# Side-chain preferences at the interface of a minibinder and an Acinetobacter repeat protein

The target is a tetratricopeptide repeat protein from Acinetobacter. Its binding site runs across a long series of helices and the loops between them, mixing aliphatic and aromatic surfaces with charged patches. The binder is a 76-residue miniprotein with three helices.

Target sequence: MKVGDLYLSGTGTEQNIEQSVHWYKAAADQGTTDAFAWLMTQAYQGTPHADQVIRKMQQDGNIFLAHWVLDLAKKTHDPAAEYTVGWMYDTGKGLIQDKHQAQIWYEKAAKQKNVEAIKVLGNQHYFSEHPSSTPDKADEYLSYAAEQGQDADSAMKMAHYYHYDIRDGEKARQWYAKACALGDTDSQHMADTYETWKDTGPLQPNEPP

Starting binder sequence: MSEKLRALYEEFIALAEKAANGDDSEETQLAIPKALVKILNLRIEEEEEEKRKKRNAGASSMYELRRLGREDYKNR

In silico complex, binder last:
């Protein structure tokens, strides 16, 4: 890890971050986990630029990071590793883009209750983009993410589903309240005004305000 | 930093401290890379969610929010 220590001894710049990608490759050849662990520790401790370096590695699609995660996923079936492989195939960041492989890996992670993969699959069903999308699948995935994963965004999408697609105002209100309780302050208004809209309904999804 | 991400970092730090205090068990050594990948997993998803929220800022109706959400998933 000696090269990484020299890199972070001063101030980081965009040029220094890009140069770091080069010797993360060299560090990967000698022990990538130690270099990555050190950077994560620095980001937690608030060391300047550590978070930027990690974000840059993710956004640029570092090939050595991708292969390390893929190897971990294959050897251990770790659900967070499986989600991350799915994301890399989905976006082409670190692996050659392959949406079919992305689905396979997301489904592996979701089978093991990885919340992030469940959110991806739930959103695909909610937006009718999964090859076998159904409303029942969207409900199954998103309700799990909201309740077991404490995900406010999934709770808000459940509220929208009942509000605009199913047209069940009482269930919609309950999910708006859940989203608000989980930190989605935008849903507070809908939960608080239920008595106003319960009998007349809100605007149709396909109607302008 | 989200509370979920902070909790994952704290889990990783606890494992690193166990190793520093002499726990050389295979269980601890296998848990460390898994904890690191959990952090990576959540960092990725939180950044993607933040991009979607910024794109959807200023939408004037639920219809617009739903349409923008569909476009986000098509562009992945």
């Amino acid at each position: 890890m000696k090269v990484g220590d020299l890199y972070l001894s001063g101030t980081g710049t965009e040029q220094n971050i890009e140069q770091s990608v080069h010797w993360y490759k060299a560090a990967a050849d000698q022990g990538t986990t130690d270099a990555f662990a050190w950077l994560m520790t620095q980001a937690y401790q608030g060391t300047p630029h550590a978070d930027q370096v990690i974000r840059k590695m993710q956004q640029d699609g570092n090939i050595f990071l991708a292969h390390w995660v893929l190897d971990l996923a294959k050897k251990t079936h770790d659900p967070a590793a499986e989600y991350t492989v799915g994301w890399m195939y989905d976006t082409g960041k670190g692996l050659i883009q392959d949406k079919h492989q992305a689905q396979i890996w997301y489904e592996k992670a979701a089978k093991q209750k990885n919340v992030e993969a469940i959110k991806v699959l739930g959103n695909q069903h909610y937006f009718s983009e999964h090859p076998s999308s159904t409303p029942d699948k969207a409900d199954e995935y998103l309700s799990y993410a909201a309740e077991q994963g404490q995900d406010a965004d999934s709770a808000m999408k459940m509220a929208h589903y009942y509000h605009y697609d199913i047209r069940d105002g009482e269930k919609a209100r309950q999910w708006y309240a859940k989203a608000c309780a989980l930190g989605d302050t935008d849903s507070q208004h809908m939960a608080d005004t239920y008595e106003t809209w319960k009998d007349t309904g809100p605007l149709q999804p396909n109607e302008p305000p | 930093m989200s509370e979920k991400l902070r909790a994952l970092y704290e889990e990783f730090i606890a494992l690193a401290e166990k190793a520093a205090n002499g726990d050389d068990s295979e269980e601890t050594q296998l848990a460390i890379p898994k904890a690191l990948v959990k952090i990576l997993n959540l960092r990725i998803e939180e950044e993607e969610e933040e991009k979607r929220k910024k794109r959807n800022a200023g939408a004037s109706s639920m219809y617009e929010l739903r349409r923008l959400g569909r476009e986000d998933y098509k562009n992945r």

All structures and binding effects described here are predicted by computation, and none has been measured in a laboratory. Each variant makes one change to the incumbent, the best design so far, and is ranked against it.

## Helix 2 along the middle of the site

The first variant, E45K, reverses a charge on helix 2. The binder's Glu45 forms a hydrogen bond with target Tyr83 and a salt bridge with target Lys119, while resting against target Glu116. Predicted binding is essentially unchanged, and the starting design remains the incumbent. The pose shifts, and the lysine gives up the original polar partners for a salt bridge with Glu116. Because the target offers both charges here, one pairing plausibly substitutes for the other.

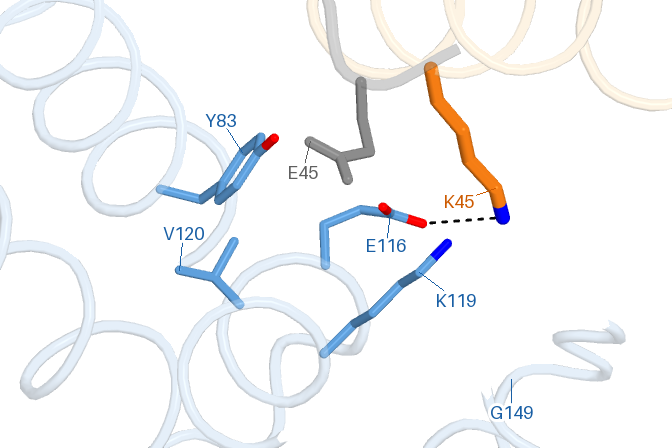
The E45K change, with the old side chain in gray, the new one in orange, and target Tyr83, Glu116, Lys119, Val120 and Gly149 in blue. Each close-up shows one of several predicted models, with close polar atoms joined by dashes; some don't hold up in repeat predictions, and the text doesn't count them.

K38I replaces a helix 2 lysine that only grazes target Ala80. The variant ranks worse and is set aside. Isoleucine engages Ala80 no more closely, while the binder's nearby Asn41 loses its hydrogen bonds to target Asn114 and Glu116. A likely reading is that a branched, nonpolar side chain finds nothing to bury itself against and disturbs its neighbours.

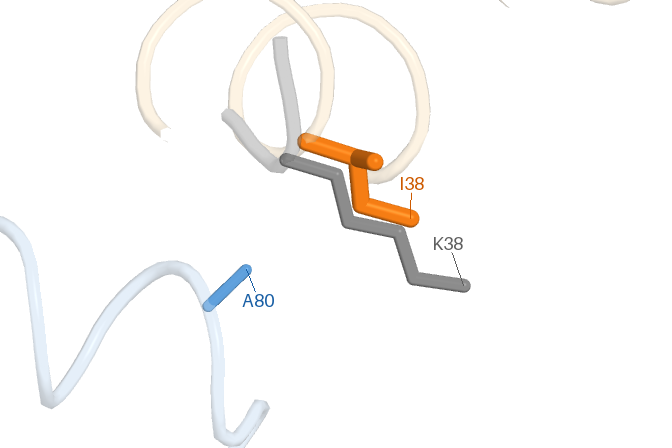
The K38I change beside target Ala80.

In L36M, the change falls on a binder leucine seated against target Ala37, Met40 and Trp68. Predicted affinity rises, and this variant becomes the incumbent. Methionine keeps those partners and also reaches target Phe36, while binder Phe12 and Leu40 settle onto target Met40. The longer, unbranched side chain probably follows the shape of this hydrophobic pocket more closely than leucine can.

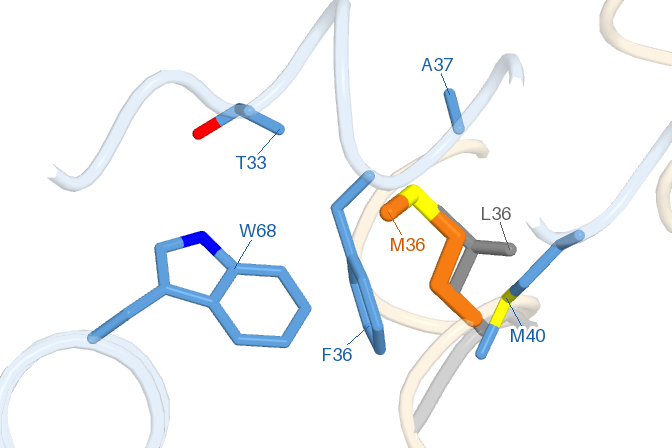
The L36M change among target Thr33, Phe36, Ala37, Met40 and Trp68.

## The C-terminal region and the centre of helix 2

R76K alters the binder's last residue, an arginine whose backbone forms a hydrogen bond with target Lys99. The ranking hardly moves, so arginine stays. The lysine lacks that bond and merely brushes target Glu129, although binder Tyr63 gains a contact with target Tyr164. At this stage the terminus appears to accept either positively charged side chain.

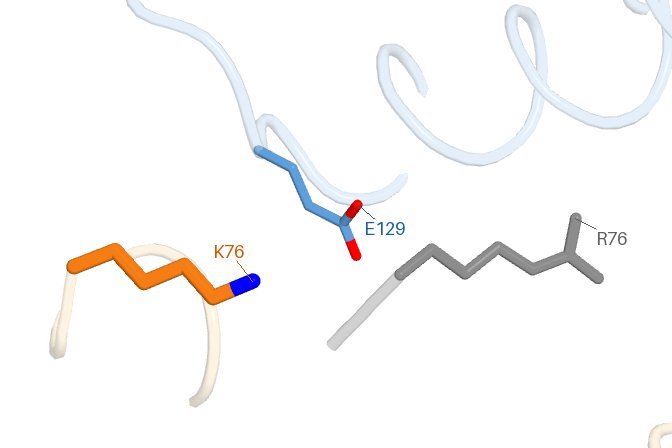
The R76K change near target Glu129, with the old binder laid onto the new pose.

On helix 3, L65I exchanges a leucine at the very edge of contact with target His160 for its isomer. The result is a predicted gain, and the change is carried forward alongside L36M. Ile65 lies against target Asp186. Elsewhere, binder Arg52 forms a salt bridge with target Asp153, and binder Tyr73 meets target Glu129. Since the side chain changes only in its branching, the benefit may come from a small reseating of the helix.

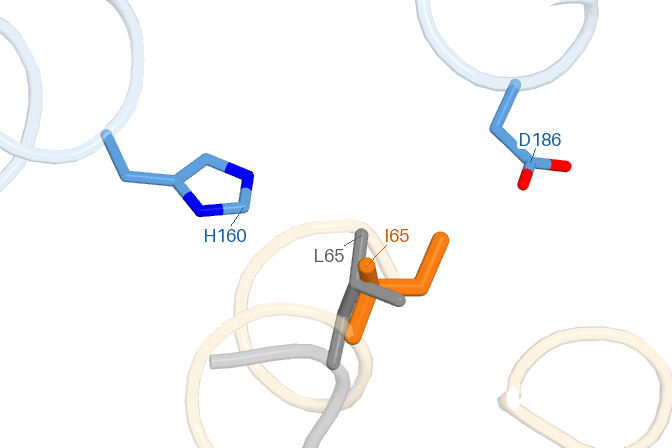
The L65I change with target His160 and Asp186, the old binder superimposed on the new pose.

N41A removes an amide from the centre of helix 2. In the incumbent, Asn41 leans on target Tyr83 and forms hydrogen bonds with target Thr84 and the backbone of target Ala80. Predicted binding is stronger, and Ala41 joins the incumbent. The alanine fits against Ala80 and Tyr83, binder Ile44 also meets Tyr83, and binder Lys4 bonds to the backbone of target Gly149 and Gln150, though the salt bridge of binder Arg52 is lost. The amide's hydrogen bonds may not have repaid the cost of removing it from water, whereas alanine is easily buried and favors a helix.

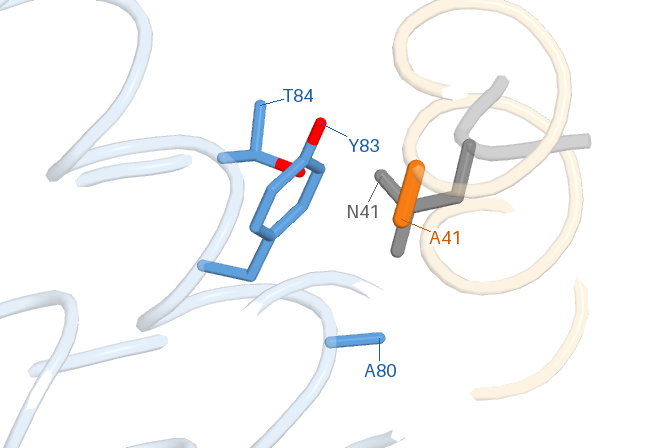
The N41A change against target Ala80, Tyr83 and Thr84.

## The flanks of the interface

I13V shortens a helix 1 isoleucine that contacts target Thr41 and Tyr44. Predicted affinity holds level, and the incumbent is retained. Valine keeps Tyr44 but no longer reaches Thr41, which suggests that the threonine contact contributes little.

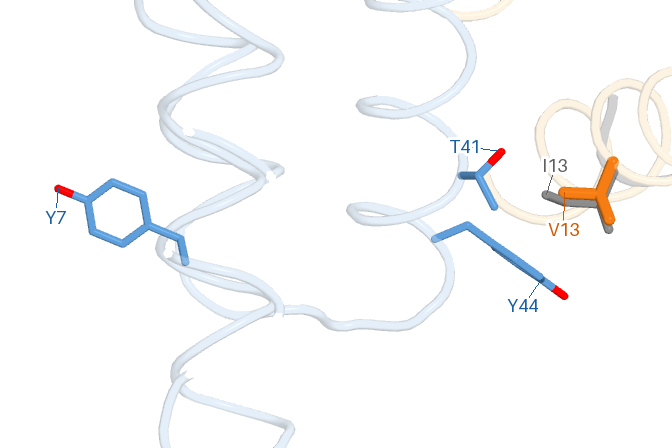
The I13V change with target Tyr7, Thr41 and Tyr44.

R76Y returns to the binder's terminus, where Arg76 now makes salt bridges with target Asp90 and Glu129 and uses its backbone to bond with target Gln97 and Lys99. Predicted binding is weaker, so the change is dropped. Tyrosine forms a hydrogen bond with Asp90 and lies along target Lys99, Gln103 and Gln124, but the salt bridges and backbone bonds are gone. Given that lysine was tolerated in an earlier incumbent, this acidic neighbourhood seems to prefer a positive charge.

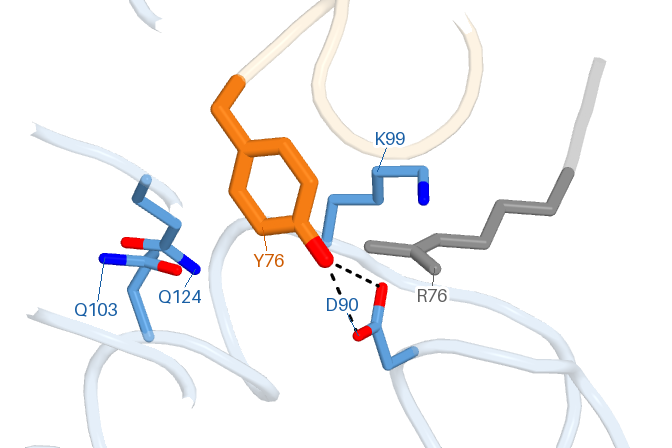
The R76Y change among target Asp90, Lys99, Gln103 and Gln124, with the old binder laid onto the new pose.

G69L adds a side chain to helix 3, where the binder's glycine makes only glancing contact with target Phe127 and Glu129. This brings a predicted loss, and glycine is kept. The leucine scarcely reaches target Ser128, the pose shifts, and binder Glu45 loses its packing against target Lys119. There may be too little room for a bulky group where the helix passes this target loop.

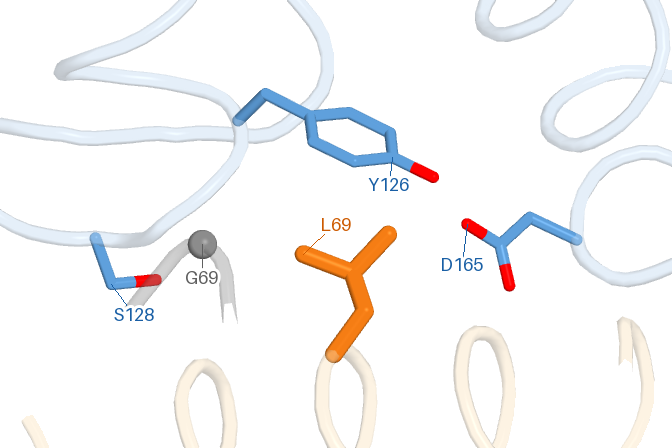
The G69L change near target Tyr126, Ser128 and Asp165, with the old binder overlaid on the new pose.

With I13T, a smaller, polar residue replaces the binder isoleucine spanning target Thr41 and Tyr44. The variant ranks about equal to the incumbent and is not adopted. Like valine, threonine retains only Tyr44. All three residues branch at the beta carbon, and that shared shape may be enough to cover the tyrosine.

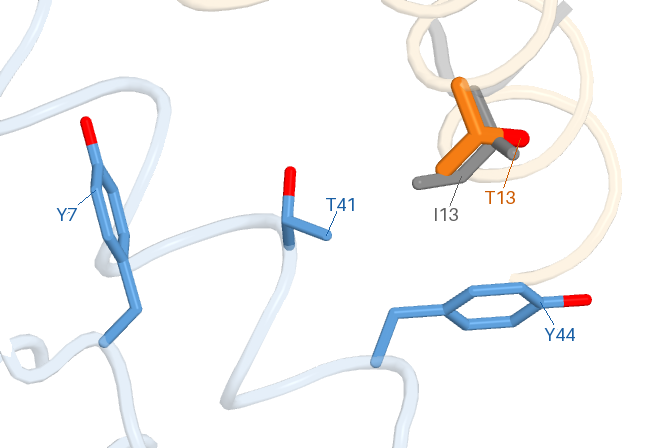
The I13T change beside target Tyr7, Thr41 and Tyr44.

Further along helix 1, A19V enlarges an alanine that lies just within reach of target Gly4. There is no appreciable predicted gain or loss, and alanine remains. Valine closes the gap to Gly4 without altering other contacts, but the added surface is presumably too small to matter.

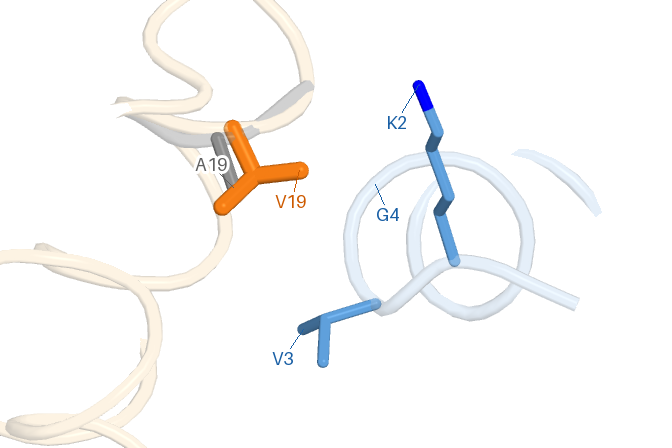
The A19V change next to target Lys2, Val3 and Gly4.

S60T adds a methyl group to a binder loop serine that skims target Glu207. Predicted affinity is much the same, leaving the incumbent in place. Threonine makes an equally marginal contact with target Asn206, consistent with a peripheral position that carries little of the interface.

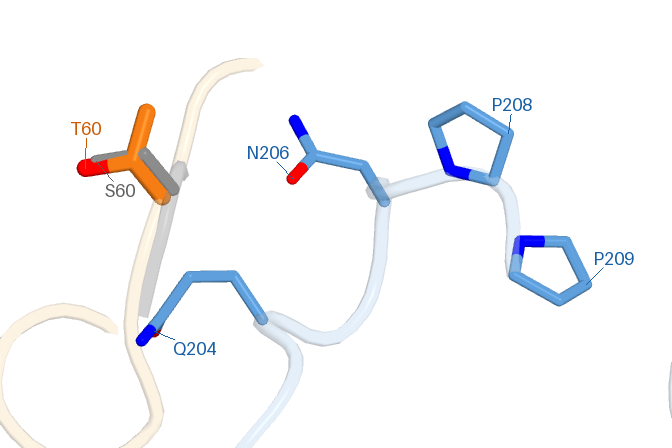
The S60T change near target Gln204, Asn206, Pro208 and Pro209.

## The face of helix 3 and the early turns of helix 2

R66N changes a binder arginine that forms a salt bridge with target Asp165, bonds to the backbone of target Tyr126, and extends over target Phe127, Ser128 and Pro135. Predicted affinity falls, and Arg66 is retained. Asparagine makes hydrogen bonds with target Tyr126 and His160 but loses the salt bridge and the broader packing. Either the missing charge or the shorter reach could be responsible.

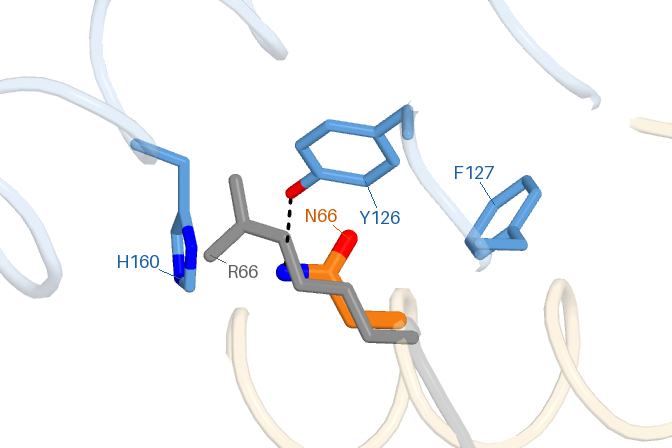
The R66N change with target Tyr126, Phe127 and His160, the old binder superimposed on the new pose.

R66Y puts an aromatic ring in place of the same arginine, which stretches between target Tyr126 and Asp165. Predicted binding is comparable, and the incumbent stands. The tyrosine rests on target His160 and Tyr164 and forms a hydrogen bond with Asp165. Since a neutral residue can serve, the asparagine result more likely reflects lost size and reach than lost charge. Both variants also lose the hydrogen bonds of binder Lys4, so those bonds do not explain the difference.

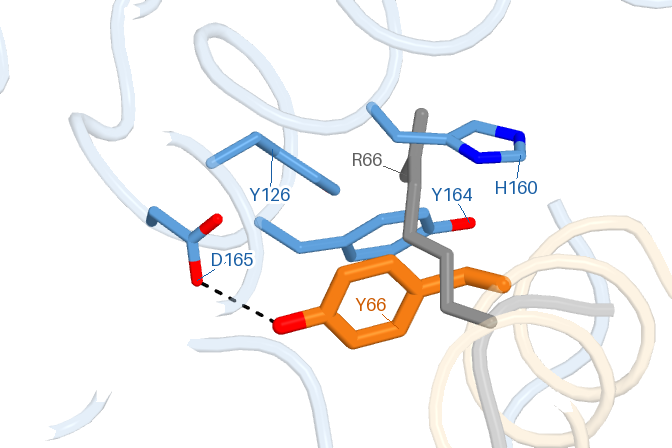
The R66Y change among target Tyr126, His160, Tyr164 and Asp165, with the old binder laid onto the new pose.

Y73N replaces a helix 3 tyrosine that lies against target Lys99, Glu129 and His130 and bonds to Lys99 through its backbone. The variant ranks worse, so tyrosine stays. Asparagine keeps none of these interactions and only grazes target Phe127. With little else altered, the likely cause is the loss of the broad ring that bridges these parts of the target.

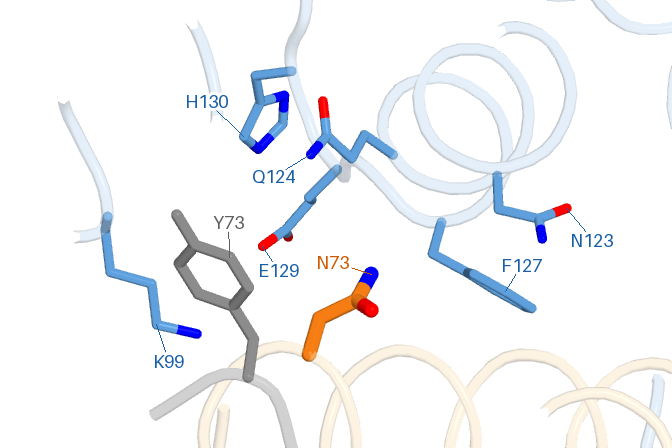
The Y73N change with target Lys99, Asn123, Gln124, Phe127, Glu129 and His130.

K34N shortens and neutralizes a helix 2 lysine resting on target Thr76 and Asp78. Predicted affinity is neither clearly higher nor lower, and the change is not carried forward. Asparagine makes only faint contact with target Leu72, Thr76 and Asp78. The lysine forms no salt bridge with Asp78 despite lying beside it, which may explain why it is dispensable.

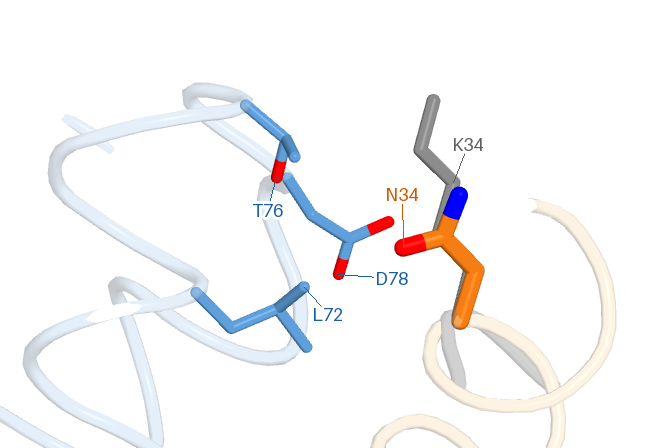
The K34N change beside target Leu72, Thr76 and Asp78.

## The interface as a whole

The best design combines L36M, L65I and N41A. It ranks far better than the starting design, and its interface is predicted with confidence.

Final binder sequence: MSEKLRALYEEFIALAEKAANGDDSEETQLAIPKAMVKILALRIEEEEEEKRKKRNAGASSMYEIRRLGREDYKNR

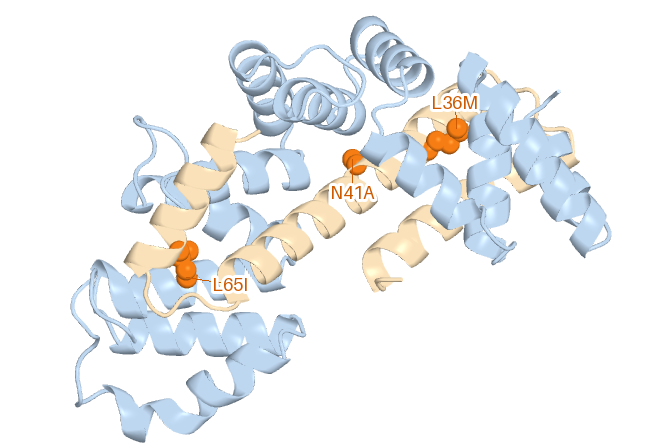
The whole final complex, with the target in pale blue, the binder in pale orange, and the side chains that differ from the start as orange spheres.

The predictions favor a closely fitted nonpolar face on helix 2. Position 36 suits a flexible methionine that reaches into the pocket of target Phe36, Ala37, Met40 and Trp68, while position 41 suits a small alanine against target Ala80 and Tyr83. Binder Val37, Leu40 and Ile44 extend this face, and binder Arg43 pairs with target Asp51, although these positions were not varied. On helix 1, the likewise untested Tyr9 and Phe12 cover target Met40, and position 13 can meet target Tyr44 with isoleucine, valine or threonine.

On helix 3 and the terminus, the predictions favor a long side chain able to bond with target Asp165 at position 66, either arginine or tyrosine, together with tyrosine at 73 and a positive charge at 76. Isoleucine is preferred to leucine at 65. It lies against target Phe127 in the final complex, having first contacted target Asp186, so its advantage cannot be tied to one partner.

The changes to avoid, on these predictions, are isoleucine at binder position 38, a bulky leucine in place of Gly69, a short asparagine at 66 or 73, and tyrosine in place of the terminal arginine. The changes tried at binder positions 19, 34, 45 and 60 leave predicted affinity about where it was, so these sites appear to offer some latitude.